Engineer: The target is a bacterial DUF86 domain-containing protein: MTDRDDRIYLEHILECTALIQDYTRNGKAEFMASSIVRDAVLRRLQTMAESTQRLSEELKAKAPEVDWRALAGFRNVLVHDYLGGIDLERVWDAVEFYLPGLETAARDLMEGK

The starting design is a 90-residue minibinder: MSEEELRRLIREIVRRFSERLEELYELSKGSSEEARRKAKEVKRELYRLQKEFSETATNSRLDVDEKAKSLRKIALALRRIERKVRRIKQ

Structure prediction before any mutation:
């Protein structure tokens, strides 16, 4: 049984979503203009995406509202296109589109809902 | 409606959101300035609908039938977005 491992990864996901929300609190324009903000967001997205891939399939099945496949593929986009190949519009879309649902689902899964 | 049927509805909506977002991303990088502008507008509409979807899907105060009713309304709104995307592609 990997329930303890899942809890560790869920906690990491929640930490990452909270940090990314804080880093992006001033919006898209600041994100596009600030290399410091971008680097911080990218780092957290990379490690968060790895944690989502480490979650058990049984746990993921409990949160069908999360597009787990898109999150896994996003990790590959971040790694593959690093240094001059990263599409910042796509990174921002991931932040706006996927993170709120992931945060809510991760919290619910931690609480056993 | 059963919980299994609700989960299938949720997964279908998630798939449609993801497909439309990818299409809008592609359109926003195309050559036509008007198509890019329209794609950005529709993408914003999709984001607002996605937030409503996430809130509904994770709302523990709603039973299965209440979630299904709300999700069907979201699916109808998503169909309208899908038509807008097709018109941009034409």
């Amino acid at each position: 049984m990997t329930d303890r491992d899942d809890r560790i990864y869920l906690e990491h996901i929640l930490e990452c979503t909270a940090l990314i929300q804080d880093y992006t609190r001033n919006g898209k324009a600041e994100f596009m203009a600030s290399s410091i903000v971008r680097d911080a967001v990218l780092r957290r997205l990379q490690t968060m995406a790895e944690s989502t891939q480490r979650l058990s399939e049984e746990l993921k099945a409990k949160a069908p509202e999360v597009d787990w496949r898109a999150l896994a593929g996003f990790r590959n986009v971040l790694v593959h296109d690093y240094l001059g190949g990263i599409d910042l519009e796509r990174v921002w879309d991931a932040v706006e589109f996927y993170l709120p649902g992931l945060e809510t689902a991760a919290r619910d899964l931690m609480e056993g809902k | 409606m059963s919980e299994e049927e609700l989960r299938r509805l949720i997964r279908e909506i998630v798939r449609r959101f993801s497909e439309r977002l990818e299409e809008l991303y592609e359109l926003s990088k195309g050559s036509s300035e008007e198509a890019r502008r329209k794609a950005k507008e529709v993408k914003r509409e999709l984001y607002r609908l996605q937030k409503e979807f996430s809130e509904t899907a994770t709302n523990s105060r709603l039973d299965v039938d209440e979630k299904a009713k709300s999700l069907r309304k979201i699916a109808l709104a998503l169909r309208r977005i899908e038509r807008k995307v097709r018109r941009i592609k034409q």

How does it sit?

Analyst: Two helices meet the target. On helix 1, I10 and V14 lie along the target loop from P64 to D67, while Y25 reaches target D87 and R90. On helix 2, K43 and Y47 engage target D93. Both helices surround target F97. All structures and binding outcomes here are computed predictions, not measurements.

Engineer: Binder K43 forms a salt bridge with target D93. Would you expect K43->Q to loosen the hold?

Analyst: Yes, the predicted hold loosens greatly. Glutamine finds no lasting contact and the binder sits differently, probably because the charge pair helps position it.

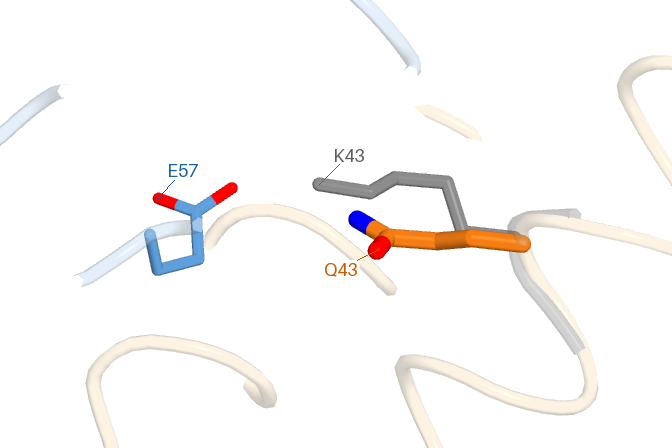
K43->Q near target E57, with the old binder overlaid on the new pose, the old side chain gray, the new orange and the target's residue blue. These views use one predicted model apiece and draw its polar contacts as dashes; the text follows the consensus of the predictions, so the two can differ.

Engineer: Binder Y25 rests against target D87 and R90, hydrogen-bonding to D87. Does Y25->F make a weaker binder?

Analyst: Yes, much weaker in the prediction, with no reliable placement. Only the hydroxyl is removed, so its hydrogen bonding likely matters.

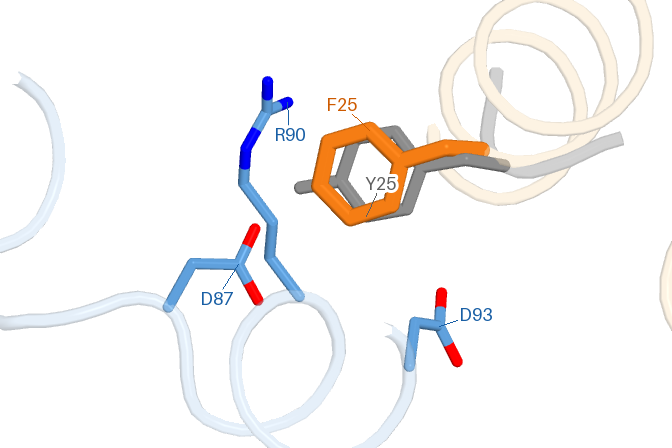
Y25->F with target D87, R90 and D93.

Engineer: Binder I10 lies against target P64 and E65. Is I10->R a gain-of-binding substitution?

Analyst: No, predicted binding falls sharply, and the binder's position becomes uncertain. A long, charged side chain probably suits the nonpolar proline ring poorly.

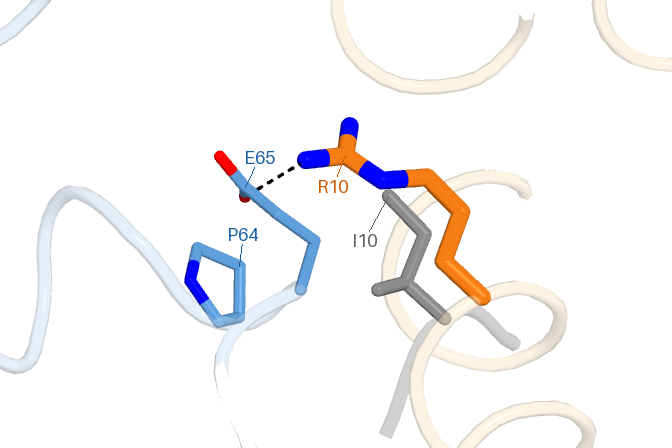
I10->R with target P64 and E65.

Engineer: How does K43->N, replacing the partner of target D93, change affinity?

Analyst: It is predicted to lower it greatly, leaving no dependable arrangement. Like glutamine, asparagine is neutral, which again suggests polarity cannot replace the charge.

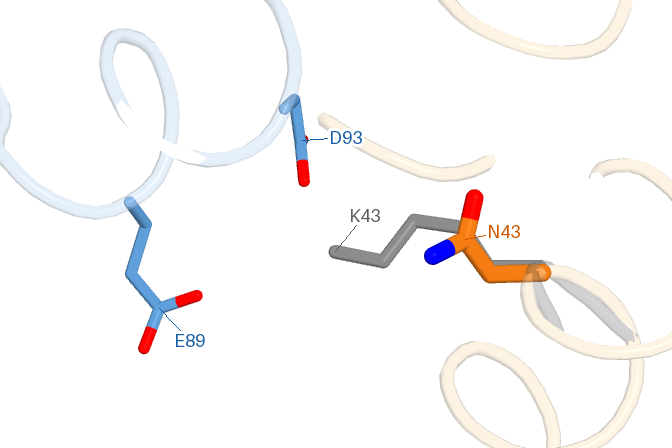
K43->N overlaid on the earlier pose, with target E89 and D93.

Engineer: Give me a call on I10->W, at the contact with target P64 and E65: keep, cut or indifferent?

Analyst: Cut; modelled binding is far worse, and no clear docking emerges. Tryptophan is hydrophobic but probably too bulky beside this loop.

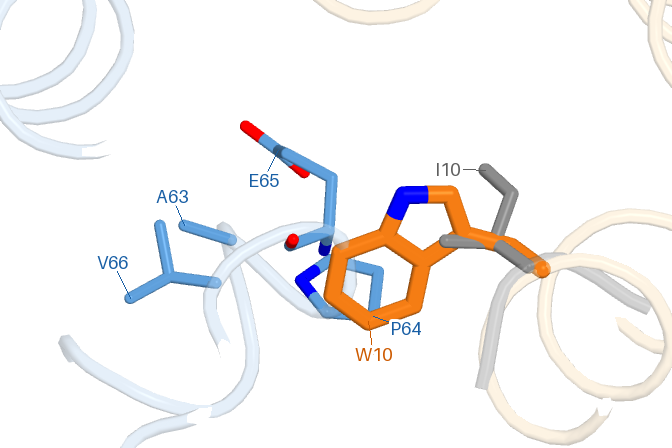
I10->W overlaid on the earlier pose, with target A63 through V66.

Engineer: Binder Q50, on helix 2, touches target F97 and hydrogen-bonds to its backbone. Is Q50->L tighter, looser or the same?

Analyst: About the same by prediction, so the baseline stays. Leucine loses that bond and leans on target Y98. Binder L21 leaves F97, and Y25 switches its hydrogen bond from target D87 to D93. The gains may offset the losses.

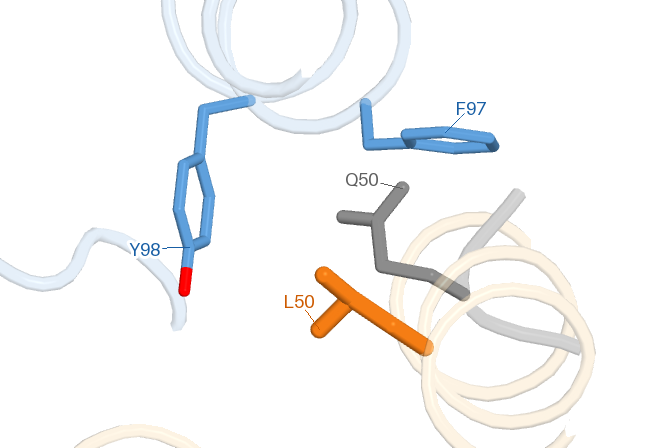
Q50->L with target F97 and Y98.

Engineer: Binder V14 nestles against target E65 and D67. Would V14->Y loosen the hold?

Analyst: Yes, the computed hold is far looser, with no trustworthy placement. The ring probably needs more room than the loop allows.

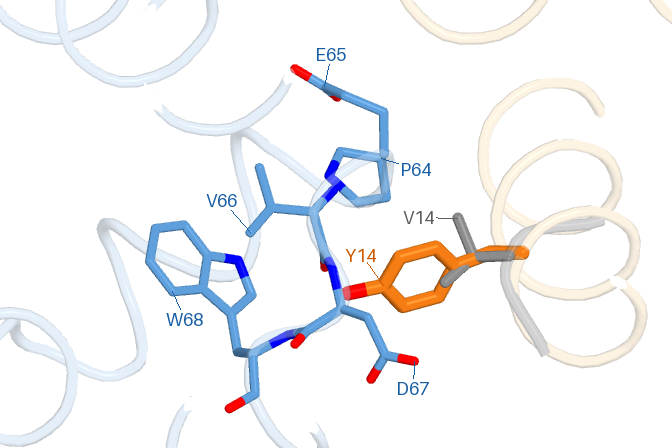
V14->Y overlaid on the earlier pose, with target P64 through W68.

Engineer: Does Q50->K, at the hydrogen bond to target F97's backbone, make a weaker binder?

Analyst: It is predicted to be stronger, in fact, and becomes the baseline. Lysine preserves both the bond and the F97 packing, while binder L21 gains contact with target D93. A charged donor may suit the backbone carbonyl and this acidic surface better.

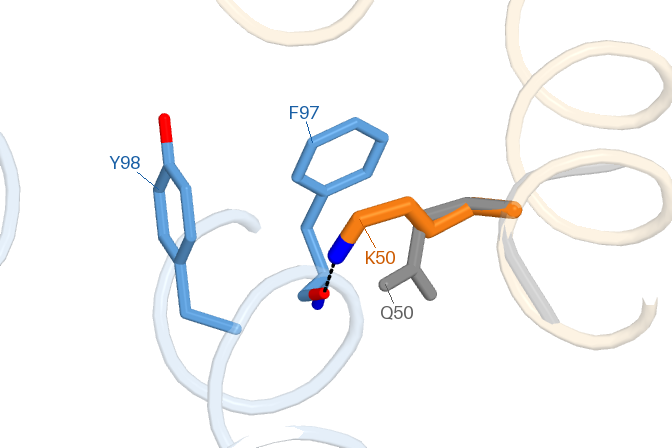
Q50->K with target F97 and Y98.

Engineer: With K50 in place, does V14->Y gain binding where valine meets target E65 and D67?

Analyst: No, it again loses heavily in the prediction and has no settled position. The change on helix 2 apparently does not relieve the likely crowding.

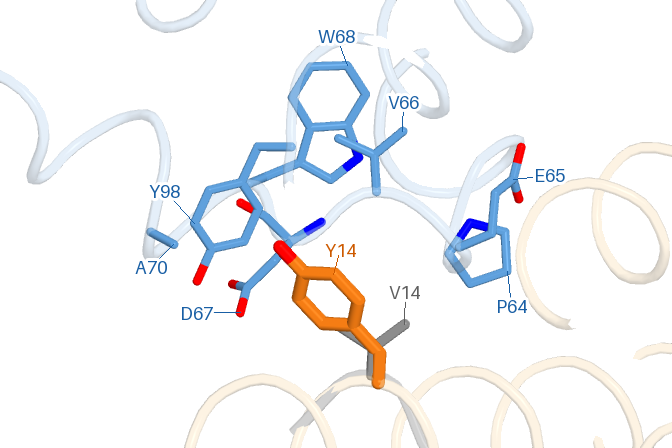
V14->Y overlaid on the earlier pose, with target P64 through W68, A70 and Y98.

Engineer: Binder K38, on helix 2, has no persistent target contact. How does K38->R change affinity?

Analyst: Predicted affinity is essentially unchanged, so K38 stays. Arginine keeps the charge and likewise finds no partner, which probably explains it.

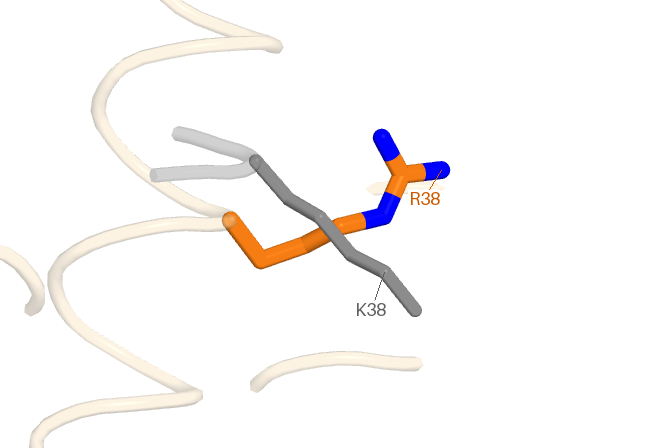
K38->R, with no target residue close enough to draw.

Engineer: K43->I replaces the lysine paired with target D93. Keep, cut or indifferent?

Analyst: Cut; predicted binding worsens. Isoleucine only grazes D93. Binder F17, S18 and L21 lose contacts with target F97, Y98 and D93, respectively. Binder Y25 gains a bond to D93, but K29 approaches the similarly positive target R90. The missing salt bridge is again the likely cause.

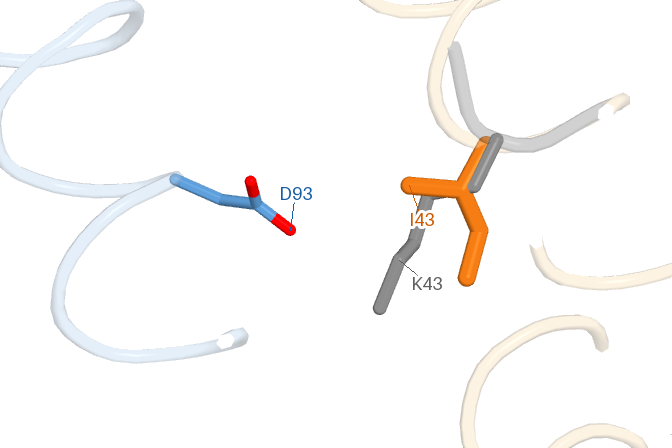
K43->I with target D93, the old binder overlaid on the new pose.

Engineer: In the baseline, S18 on helix 1 hydrogen-bonds to target D67 and Y98. Your verdict on S18->N: tighter, looser or the same?

Analyst: Looser, as modelled. Asparagine keeps only the Y98 bond. Serine's small hydroxyl seems better placed to bridge both partners.

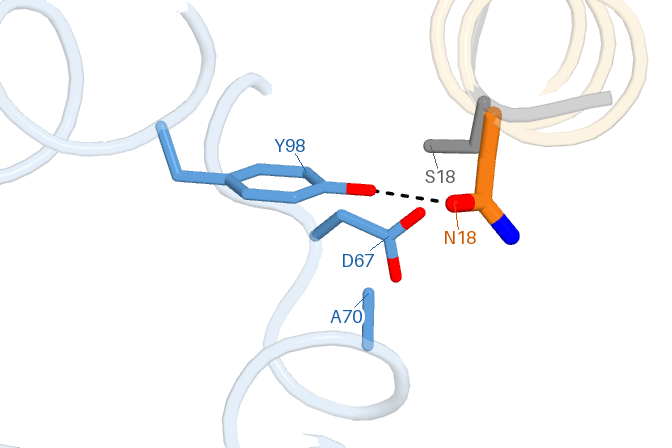
S18->N with target D67, A70 and Y98.

Engineer: Binder L21, on helix 1, touches target D93, F97 and Y98. Would you expect L21->V to loosen the hold?

Analyst: Yes, the predicted hold loosens. Valine reaches only F97, binder S18 loses its Y98 bond, and K43 loses packing against D93. The shorter side chain probably underfills the space.

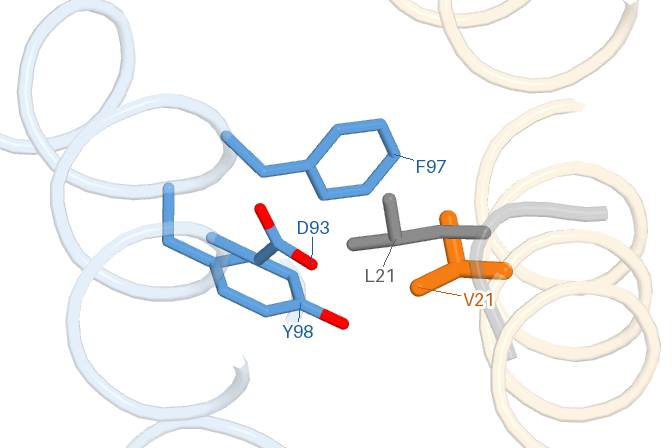
L21->V with target D93, F97 and Y98.

Engineer: Binder Y47 hydrogen-bonds to target D93 and lies against E96 and F97. Does Y47->F weaken binding?

Analyst: No, predicted binding is much stronger, and this design becomes the baseline. Phenylalanine rests against all three residues without the bond, though binder L21 loses its D93 contact. The contacts alone don't explain the gain; perhaps removing the hydroxyl lets D93 pair better with binder K43.

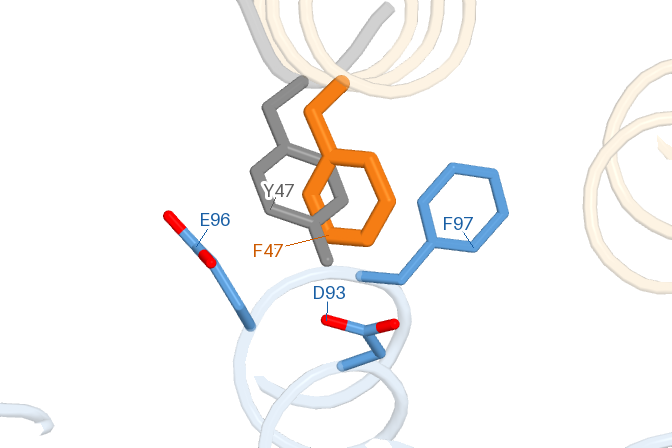
Y47->F with target D93, E96 and F97.

Engineer: Binder F17, on helix 1, presses against target F97. Should F17->Y count as a gain of binding?

Analyst: No, it brings a large predicted loss. Tyrosine merely brushes target Y98. Binder S18 loses its Y98 bond, L21 leaves F97, and Y25 trades its bond to target D87 for D93. The added hydroxyl probably disrupts a snug nonpolar cluster.

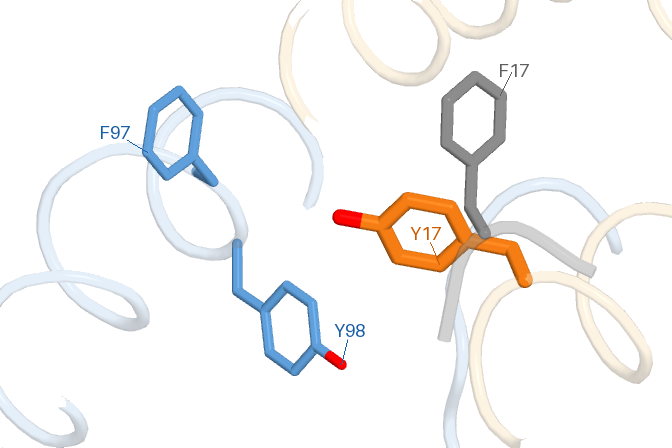
F17->Y with target F97 and Y98.

Engineer: Binder K50 holds target F97 through packing and a backbone hydrogen bond. How does K50->I change affinity?

Analyst: Computed affinity drops steeply. Isoleucine contacts target Y98 instead. Binder F17 and L21 both leave F97, and S18 loses its Y98 bond, though Y25 gains one to target D93. Since leucine roughly matches glutamine in the earlier design, lost charge and isoleucine's branching near the backbone may matter alongside the missing bond.

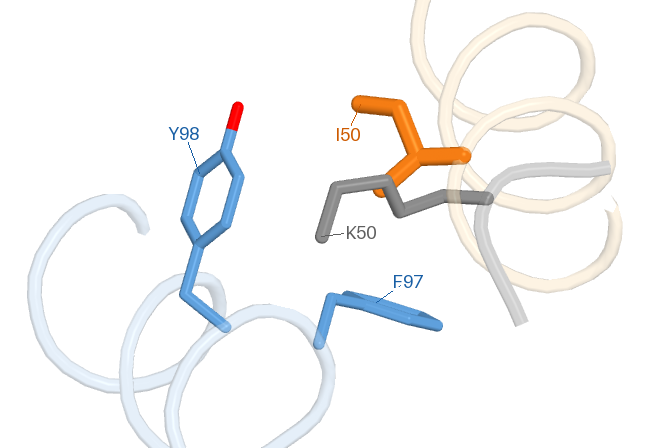
K50->I with target F97 and Y98.

Engineer: Binder F47 covers target D93, E96 and F97. What is your call on F47->W?

Analyst: Cut; predicted binding is far worse. Tryptophan touches E96 and hydrogen-bonds to its backbone, but gives up D93 and F97. The larger ring probably cannot fit the same niche.

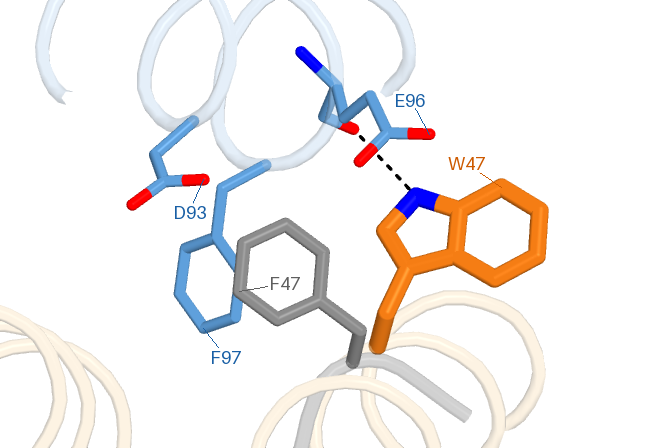
F47->W with target D93, E96 and F97.

Engineer: Which design is best overall?

Analyst: Q50->K/Y47->F, which is predicted to bind far better than the start, with a confidently modelled interface: MSEEELRRLIREIVRRFSERLEELYELSKGSSEEARRKAKEVKRELFRLKKEFSETATNSRLDVDEKAKSLRKIALALRRIERKVRRIKQ

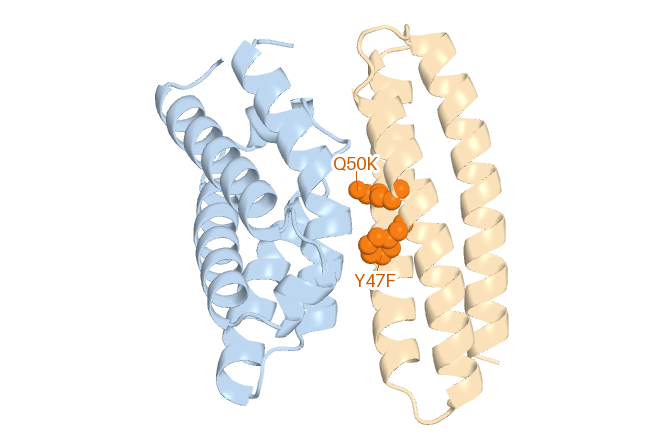
The final complex, with the target pale blue, the binder pale orange and the substituted F47 and K50 side chains as orange spheres.

Engineer: What does this target want from a binder?

Analyst: The predictions favor a close nonpolar fit around target F97, supplied by binder F17, L21, L46 and F47. Phenylalanine beats tyrosine at both 17 and 47, tryptophan seems too large at 47, and valine too short at 21.

Around that core, they favor lysine at 43 for target D93 and at 50 for the F97 backbone. Hydroxyls belong on binder S18, bridging target D67 and Y98, and on Y25, reaching target D87. Beside the target's P64 to D67 loop, they favor compact hydrophobic residues at 10 and 14. Bulk along that loop and a neutral residue at 43 are best avoided.